# Mutating a nanobody against ribonuclease P protein component 2

The target is ribonuclease P protein component 2 from Candidatus Woesearchaeota archaeon.

Target sequence: MKPILPSLREKNRYIVYALKSDKKLKFDDIKMAIEKAHLDFLGELGSASSGIRVMDHFSQNKGIVKVNSKFLDKSRVALMMMDKVKGSKVEVKNVGVSGTLKKAKAKFFNNGGGV

Starting nanobody, numbered sequentially along the chain: EVQLLESGGGLVQAGDSLRLSCAASGRISRTFSIGWFRQAPGKEREFVAAILWIAGMTYYADSVKGRFTISRDNAKNTVYLQMNSLKPEDTAIYYCAASRSLREDSVHRVSEYKYWGQGTQVTVSS

The predicted pose of the binder on its target:
């Protein structure tokens, strides 16, 4: 039995994205569009290897995508190439990237710190 | 819809440089990708280079890596192919091509490009 070396652990990145749209969009439609954008750019094998997960946290027209760190740049490209959600035109912006979900939420989302 | 116009071709000697331009007009989307292909007499059209328009990510055929550079000018809707250290084997008609949606593993495939320019001749003499 071999111990698992720290260097063999999967390393993830959390991409915070923002959507611009003239219409109010449902999160489930946004999630499906993001998943489709990754399939369209990376193919089925590439998308699966990326470990993409669209996180449920969505507010302020911003959301979070978790990916394998090796696919960070490719996932950002897939997001930038996304131009529609359920037929409605959108523009996707990269807000930032973090190493943990907690840091992504704290750094890029308003936590109600103002009074 | 989308129209592509190549320019900058000509007759040069081995070792020279040329810069090709591809001016894009019409209904251009942020998701467009622009590629350069070339066709020598009696041969099939082959991939040279591509750029993903909005992301700026670039791809090159192995035969031109280190010698050719693809770039873009978003303000002018123009893509450039800087060709350095030209060889007689680079002699061909060079075509600019565009795709609305492009899978990363298919950037080199002629069939993925729907819009094509008329081509510009590059001739490299020894």

All structures and binding effects here are model predictions, and experiments might show something different.

1. What does L52->M + Y59->F, both in CDR2, do to the starting design, our template? Prediction: The variant is a poorer predicted binder. In the template, binder L52 rests against target F41, which Y59 only grazes. Methionine is more flexible than leucine, and phenylalanine lacks tyrosine's hydroxyl, but the variant cannot be placed reliably on the target, so the cause stays open.

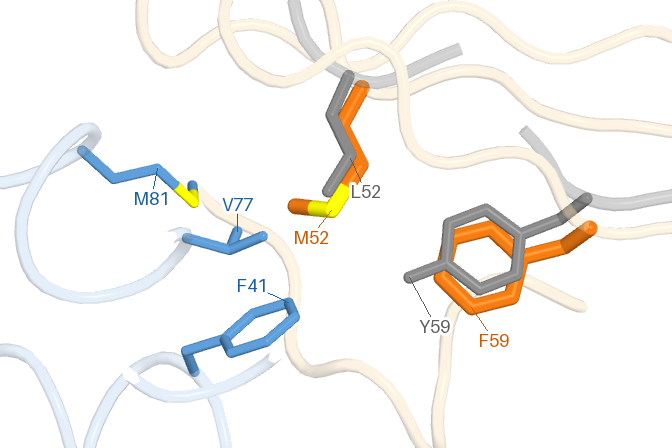
L52->M + Y59->F, with old side chains in gray, new ones in orange, and target F41, V77 and M81 in blue. Dashes in these pictures mark polar contacts in a single prediction; only those that persist from model to model count as bonds in the text.

2. Staying in CDR2, how does A55->P + Y59->I fare? Prediction: It comes out behind the template. Binder A55 normally touches V77 on a target helix. Proline restricts the backbone and might distort the loop, while isoleucine removes the ring near target F41. With no dependable pose, either could be responsible.

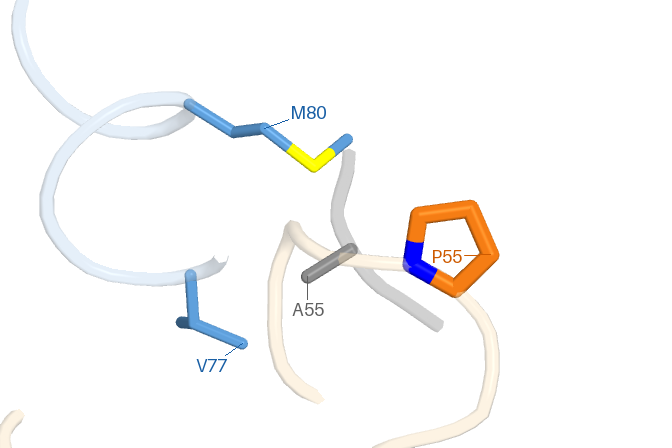
A55->P laid onto the template's pose, near target V77 and M80.

3. What about I54->T + E104->F, in CDR2 and CDR3? Prediction: Predicted binding is reduced. Binder I54 lies against target M80. Binder E104 touches target F41 and K74, forming a backbone-to-backbone hydrogen bond with the former and a salt bridge with the latter. The new contacts are uncertain, but phenylalanine cannot form that salt bridge, and threonine offers less nonpolar surface.

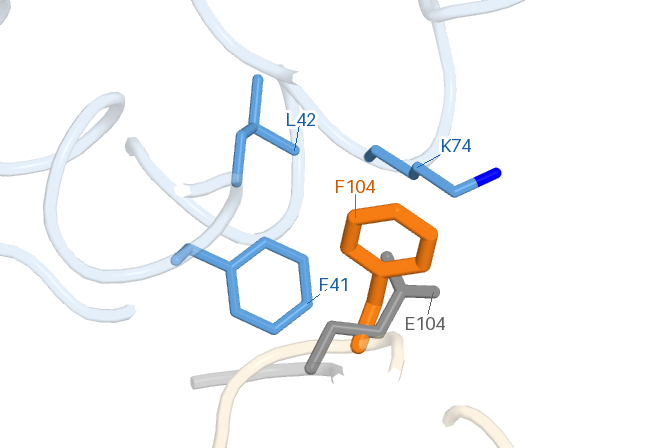
E104->F beside target F41, L42 and K74.

4. Suppose that phenylalanine has a different partner, in A55->Y + E104->F? Prediction: This is expected to be a weaker binder than the template. The charge facing target K74 disappears again, and a large ring replaces the methyl group beside target V77. Lost attraction and crowding are both plausible, though no clear binding arrangement emerges.

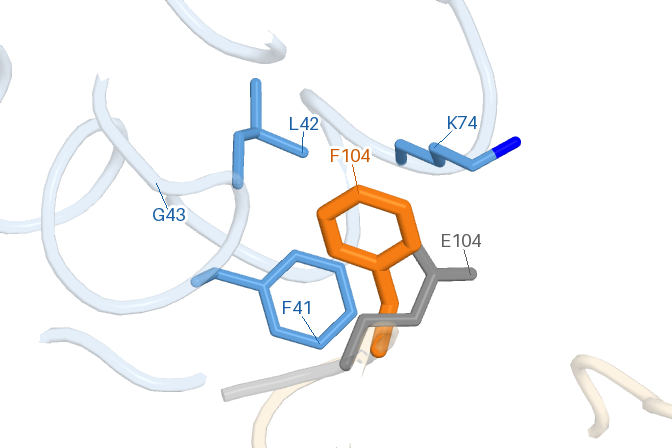
E104->F among target F41, L42, G43 and K74.

5. How does the nanobody respond to Y59->M + L102->T, in CDR2 and CDR3? Prediction: It falls behind the template. Binder Y59 only brushes target F41, and binder L102 is just within reach of target F41 and M81. Such faint contacts do not explain the result, and the variant's placement is unresolved.

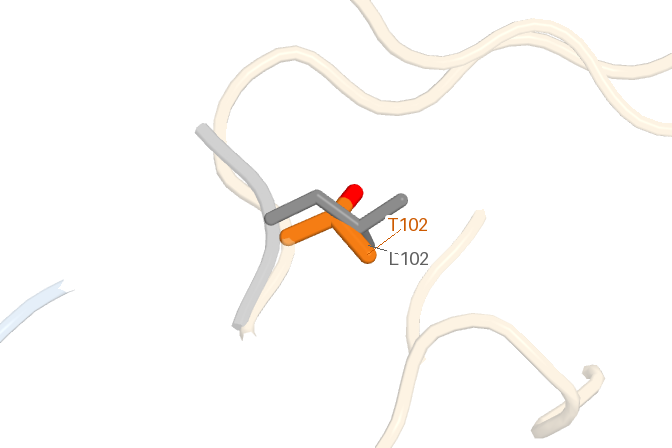
L102->T, with no target residue close enough to be drawn.

6. What if CDR3 exchanges neighboring charges for neutral side chains, through R103->F + E104->Q? Prediction: The result is a poorer predicted binder. Binder R103 ordinarily lies along target F41 and G43. Glutamine keeps roughly the shape of E104 but cannot make its salt bridge to target K74. That may matter, although the pose is uncertain and neither mutation is tested alone.

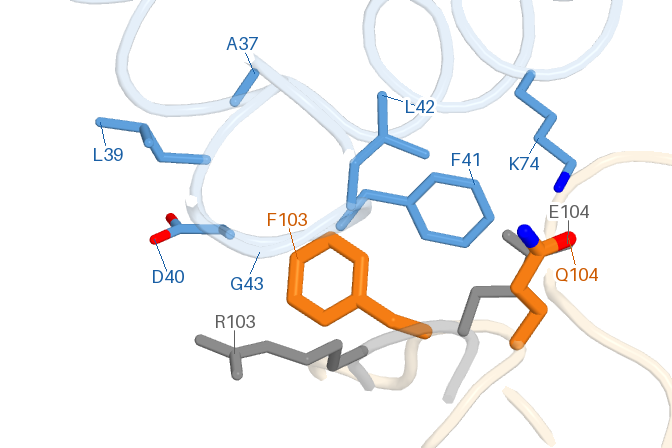
R103->F + E104->Q laid onto the template's pose, with target residues including D40, F41, G43 and K74.

7. Where does T31->S + R103->L, in CDR1 and CDR3, leave the design? Prediction: Its predicted binding is reduced. Serine trims a methyl group from binder T31, which touches target M81, and leucine shortens and neutralizes the side chain beside target F41 and G43. Either might loosen the fit, but the model gives no trustworthy view of it.

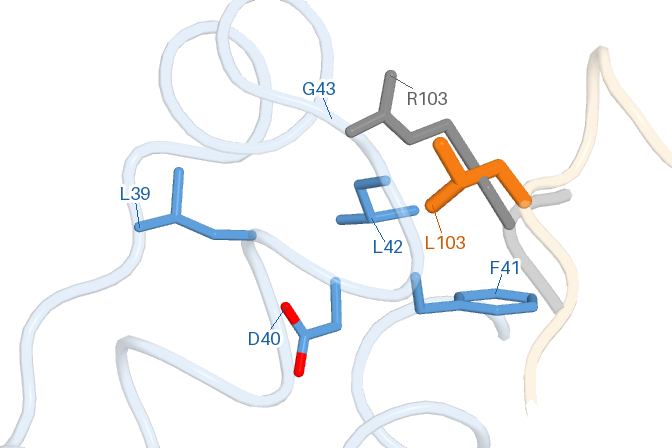
R103->L superimposed on the template's pose, along target L39 to G43.

8. And R30->H + R103->I, in the same loops? Prediction: A weaker binder is expected. Binder R30 donates a hydrogen bond to the backbone of target M80, which the shorter histidine may not reach. The new geometry is unsettled, but a hydrophobic replacement for R103 again accompanies a setback, suggesting that arginine's length or polarity is useful.

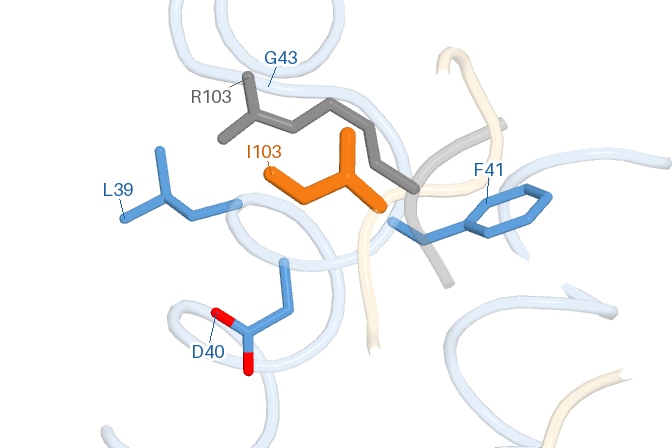
R103->I laid onto the template's pose, near target L39, D40, F41 and G43.

9. Back in CDR2, what comes of A55->I + Y59->H? Prediction: The pair comes out behind. Isoleucine adds branched bulk where alanine meets target V77, and histidine puts a smaller, polar ring near target F41. Extra hydrophobic surface helps only if it fits, and without a reliable pose that fit cannot be judged.

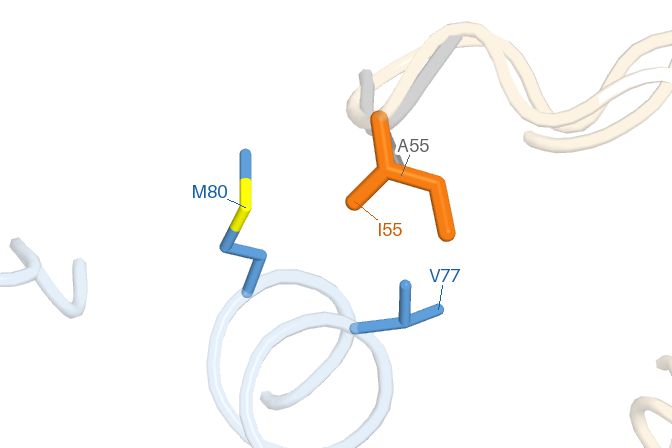
A55->I superimposed on the template's pose, beside target V77 and M80.

10. What happens when CDR2 takes a charge and a ring, with L52->R + I54->F? Prediction: Predicted binding is reduced, so the starting design remains the template. Binder L52 and I54 make nonpolar contacts with target F41 and M80, respectively. Burying arginine's charge could be costly, and phenylalanine may be the wrong shape, but the modelled complex is too uncertain to tell.

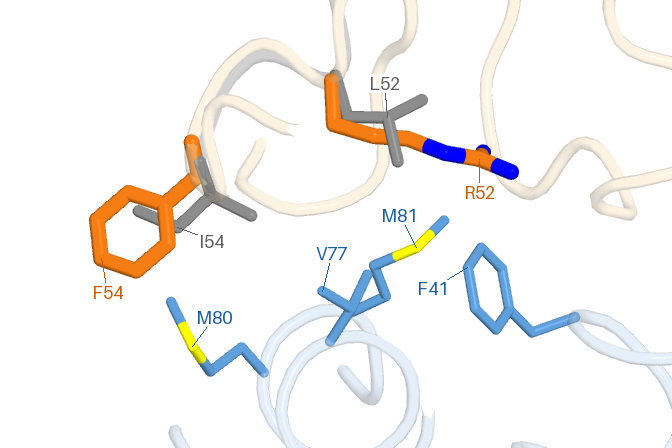
L52->R + I54->F with target F41, V77, M80 and M81.

11. How about I54->K + S106->A, in CDR2 and CDR3? Prediction: This is a better predicted binder and becomes the template. Where isoleucine simply leaned on target M80, binder K54 hydrogen-bonds to that residue's backbone and touches target M81. Lysine can do both because a nonpolar stem carries its charged tip. Target M81 also gains contact with binder F32 and loses it with T31. Position 106 has no lasting target contact before or after, so lysine is the likelier contributor, though the pair is not separated.

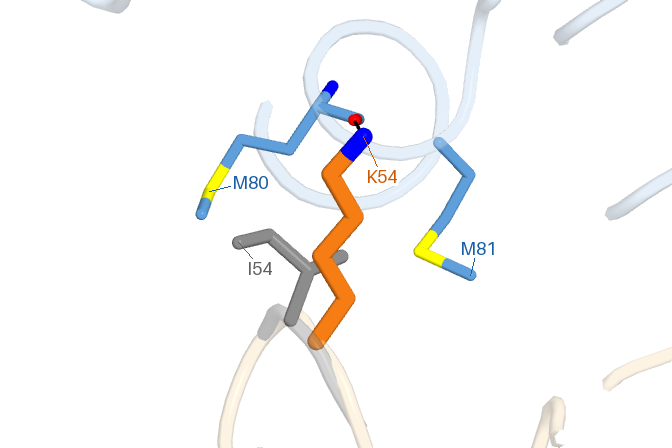
I54->K beside target M80 and M81.

12. From this template, what does K54->V + L102->Y do? Prediction: Predicted binding is improved, and both mutations are carried forward. Binder V54 touches target M80 but gives up the hydrogen bond. In CDR3, L102 had been resting on target D40; the larger Y102 spans target D40, F41 and M81 and hydrogen-bonds to the backbone of target A37. Binder R103 gains hydrogen bonds to the backbone of target L39 and D40. Meanwhile, binder F32 loses its hold on target M81, and binder M57 leaves target D73 and V77. The CDR3 gains plausibly outweigh these losses, so valine itself need not be an improvement.

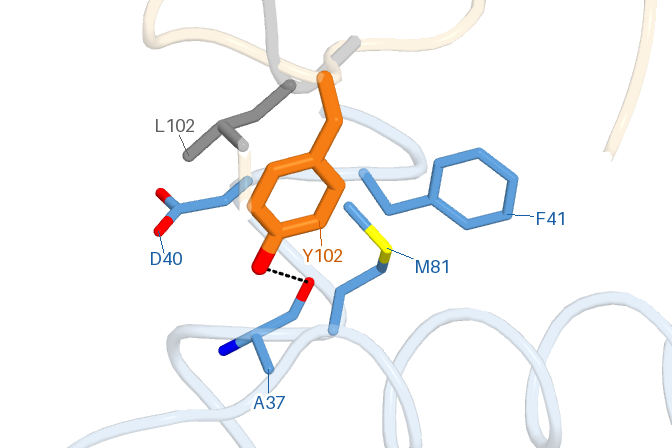
L102->Y with target A37, D40, F41 and M81.

13. What follows from F32->W + V54->K, which enlarges a CDR1 ring and returns lysine to CDR2? Prediction: The variant comes out far ahead and is the new template. Binder V54 only touched target M80, whereas K54 lies against target M80 and M81 and hydrogen-bonds to the backbone of M80 and M82. Its positive tip may suit the carbonyl oxygens exposed where this helix ends. Binder F32 was grazing target M81, W32 has no persistent target contact, and binder A55 loses target V77. The contacts point to lysine, though an indirect contribution from tryptophan cannot be excluded.

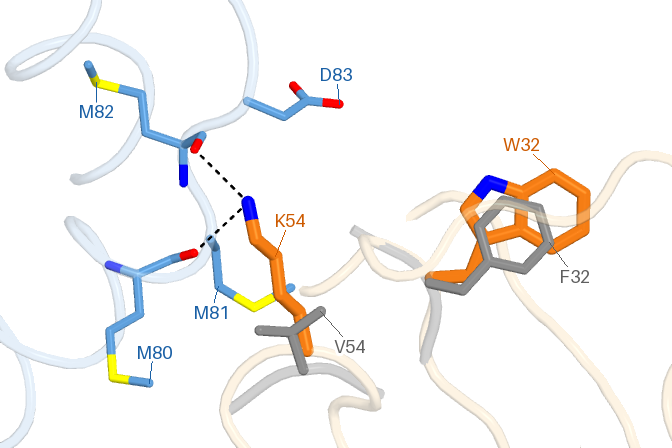
F32->W + V54->K near target M80, M81, M82 and D83.

14. What is the effect of A55->Y + S101->N, in CDR2 and CDR3? Prediction: The design is expected to be a much weaker binder. Binder A55 now sits against target M81, while S101 makes no consistent target contact. A bulky tyrosine next to K54 might disturb that lysine's hydrogen bonds, or asparagine might reshape CDR3. The variant has no credible pose to settle the matter.

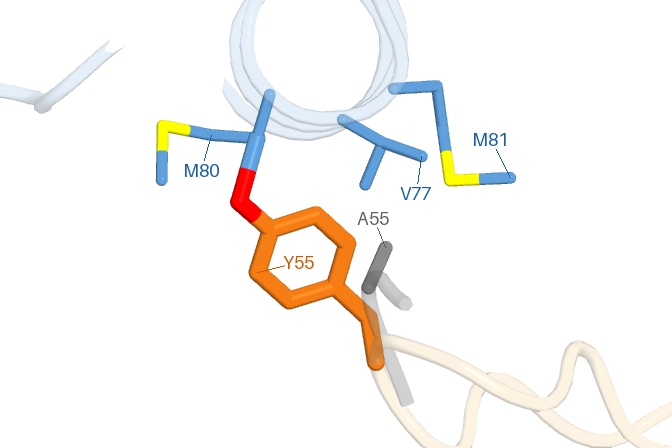
A55->Y beside target V77, M80 and M81.

15. Suppose CDR2 gains a tyrosine while CDR3 gives one up, in A55->Y + Y102->I? Prediction: Predicted binding is greatly reduced. Isoleucine lacks the broad ring that binder Y102 lays across target D40, F41 and M81, and position 55 again grows beside target M81. Both mutations could spoil the fit around that methionine, although where this variant sits is unclear.

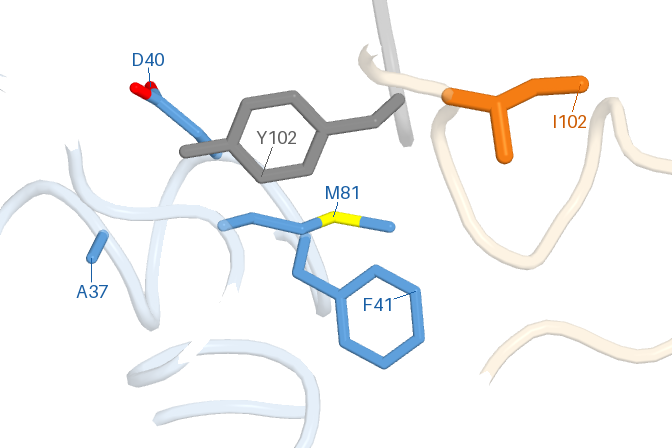
Y102->I with target A37, D40, F41 and M81.

16. What if both loops gain a tyrosine, through A55->Y + E104->Y? Prediction: This is a far poorer predicted binder than the template. Binder Y55 meets target V77 and M80, where alanine met M81, so the ring can find room. Binder Y104 keeps the backbone hydrogen bond with target F41 and touches target F41, L42 and K74, but the salt bridge is gone. Binder T31 also loses contact with target D83, and R103 loses its hydrogen bond to target D40. The added ring contacts apparently fail to repay these losses.

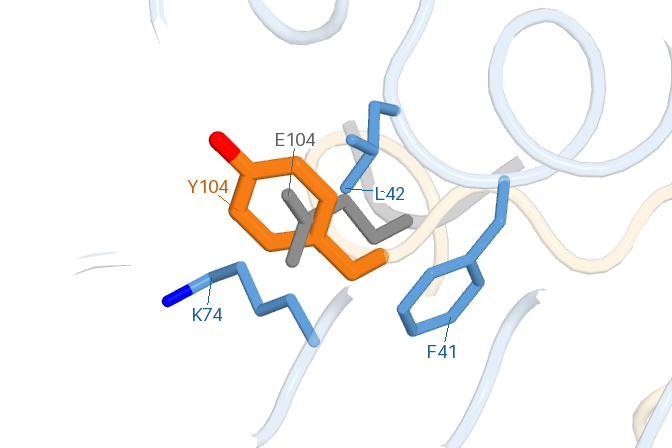
E104->Y beside target F41, L42 and K74.

17. How does CDR3 take Y102->W + R103->K, exchanging ring for ring and charge for charge? Prediction: It comes out behind, and the template stands. Binder W102 keeps tyrosine's contacts with target D40, F41 and M81 and adds target A37 and A78. However, K103 only skims target D40, F41 and G43, whereas arginine rested on G43 and hydrogen-bonded to the backbone of L39 and D40. Arginine's broad, flat tip can bridge neighboring carbonyls, and losing it may cost more than the larger ring supplies.

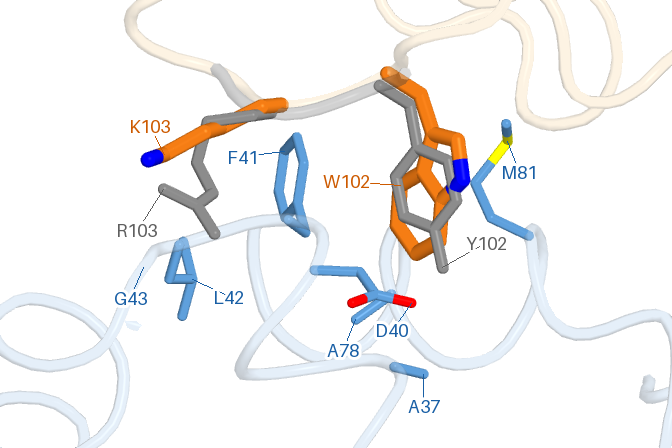
Y102->W + R103->K with target residues including A37, D40, F41, G43, A78 and M81.

The best design is the template from step 13, which differs from the start by F32->W + I54->K + L102->Y + S106->A. It is a far better predicted binder than the starting nanobody, and its interface is modelled with moderate confidence.

Final sequence: EVQLLESGGGLVQAGDSLRLSCAASGRISRTWSIGWFRQAPGKEREFVAAILWKAGMTYYADSVKGRFTISRDNAKNTVYLQMNSLKPEDTAIYYCAASRSYREDAVHRVSEYKYWGQGTQVTVSS

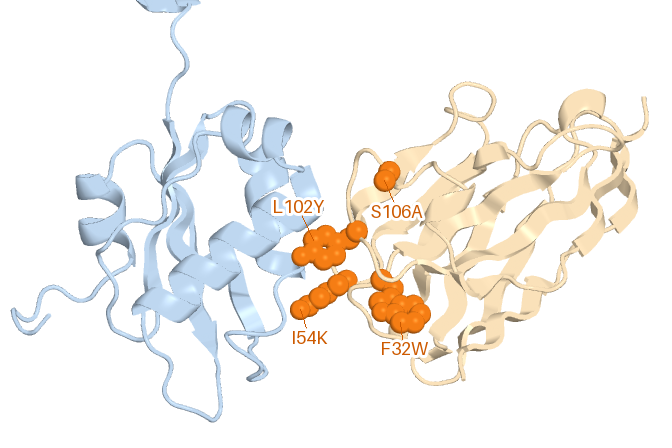
The whole final complex, with the target in pale blue, the binder in pale orange and side chains that differ from the start as orange spheres.

What, then, does this target want from a binder? The predictions favor nonpolar contact with target F41, V77, M80 and M81, combined with hydrogen bonds to the nearby backbone. In CDR2, that means hydrophobic L52 and M57, a small A55, and lysine at 54 to reach the backbone of target M80 and M82. In CDR3, they favor tyrosine at 102 across target D40, F41 and M81, arginine at 103 for the backbone of target L39 and D40, and glutamate at 104 opposite target K74. In CDR1, T31 adds contact with target D83, while the binder's W32 and A106 are retained without a demonstrated role.

The predictions disfavor variants that replace binder L52, Y59 or R103, enlarge A55, or remove the charge of E104. Each of those mutations comes with a partner, so these cautions rest on recurring patterns rather than isolated effects. Overall, the favored designs keep the backbone hydrogen bonds and the salt bridge, and add bulk only where the main polar contacts can survive it.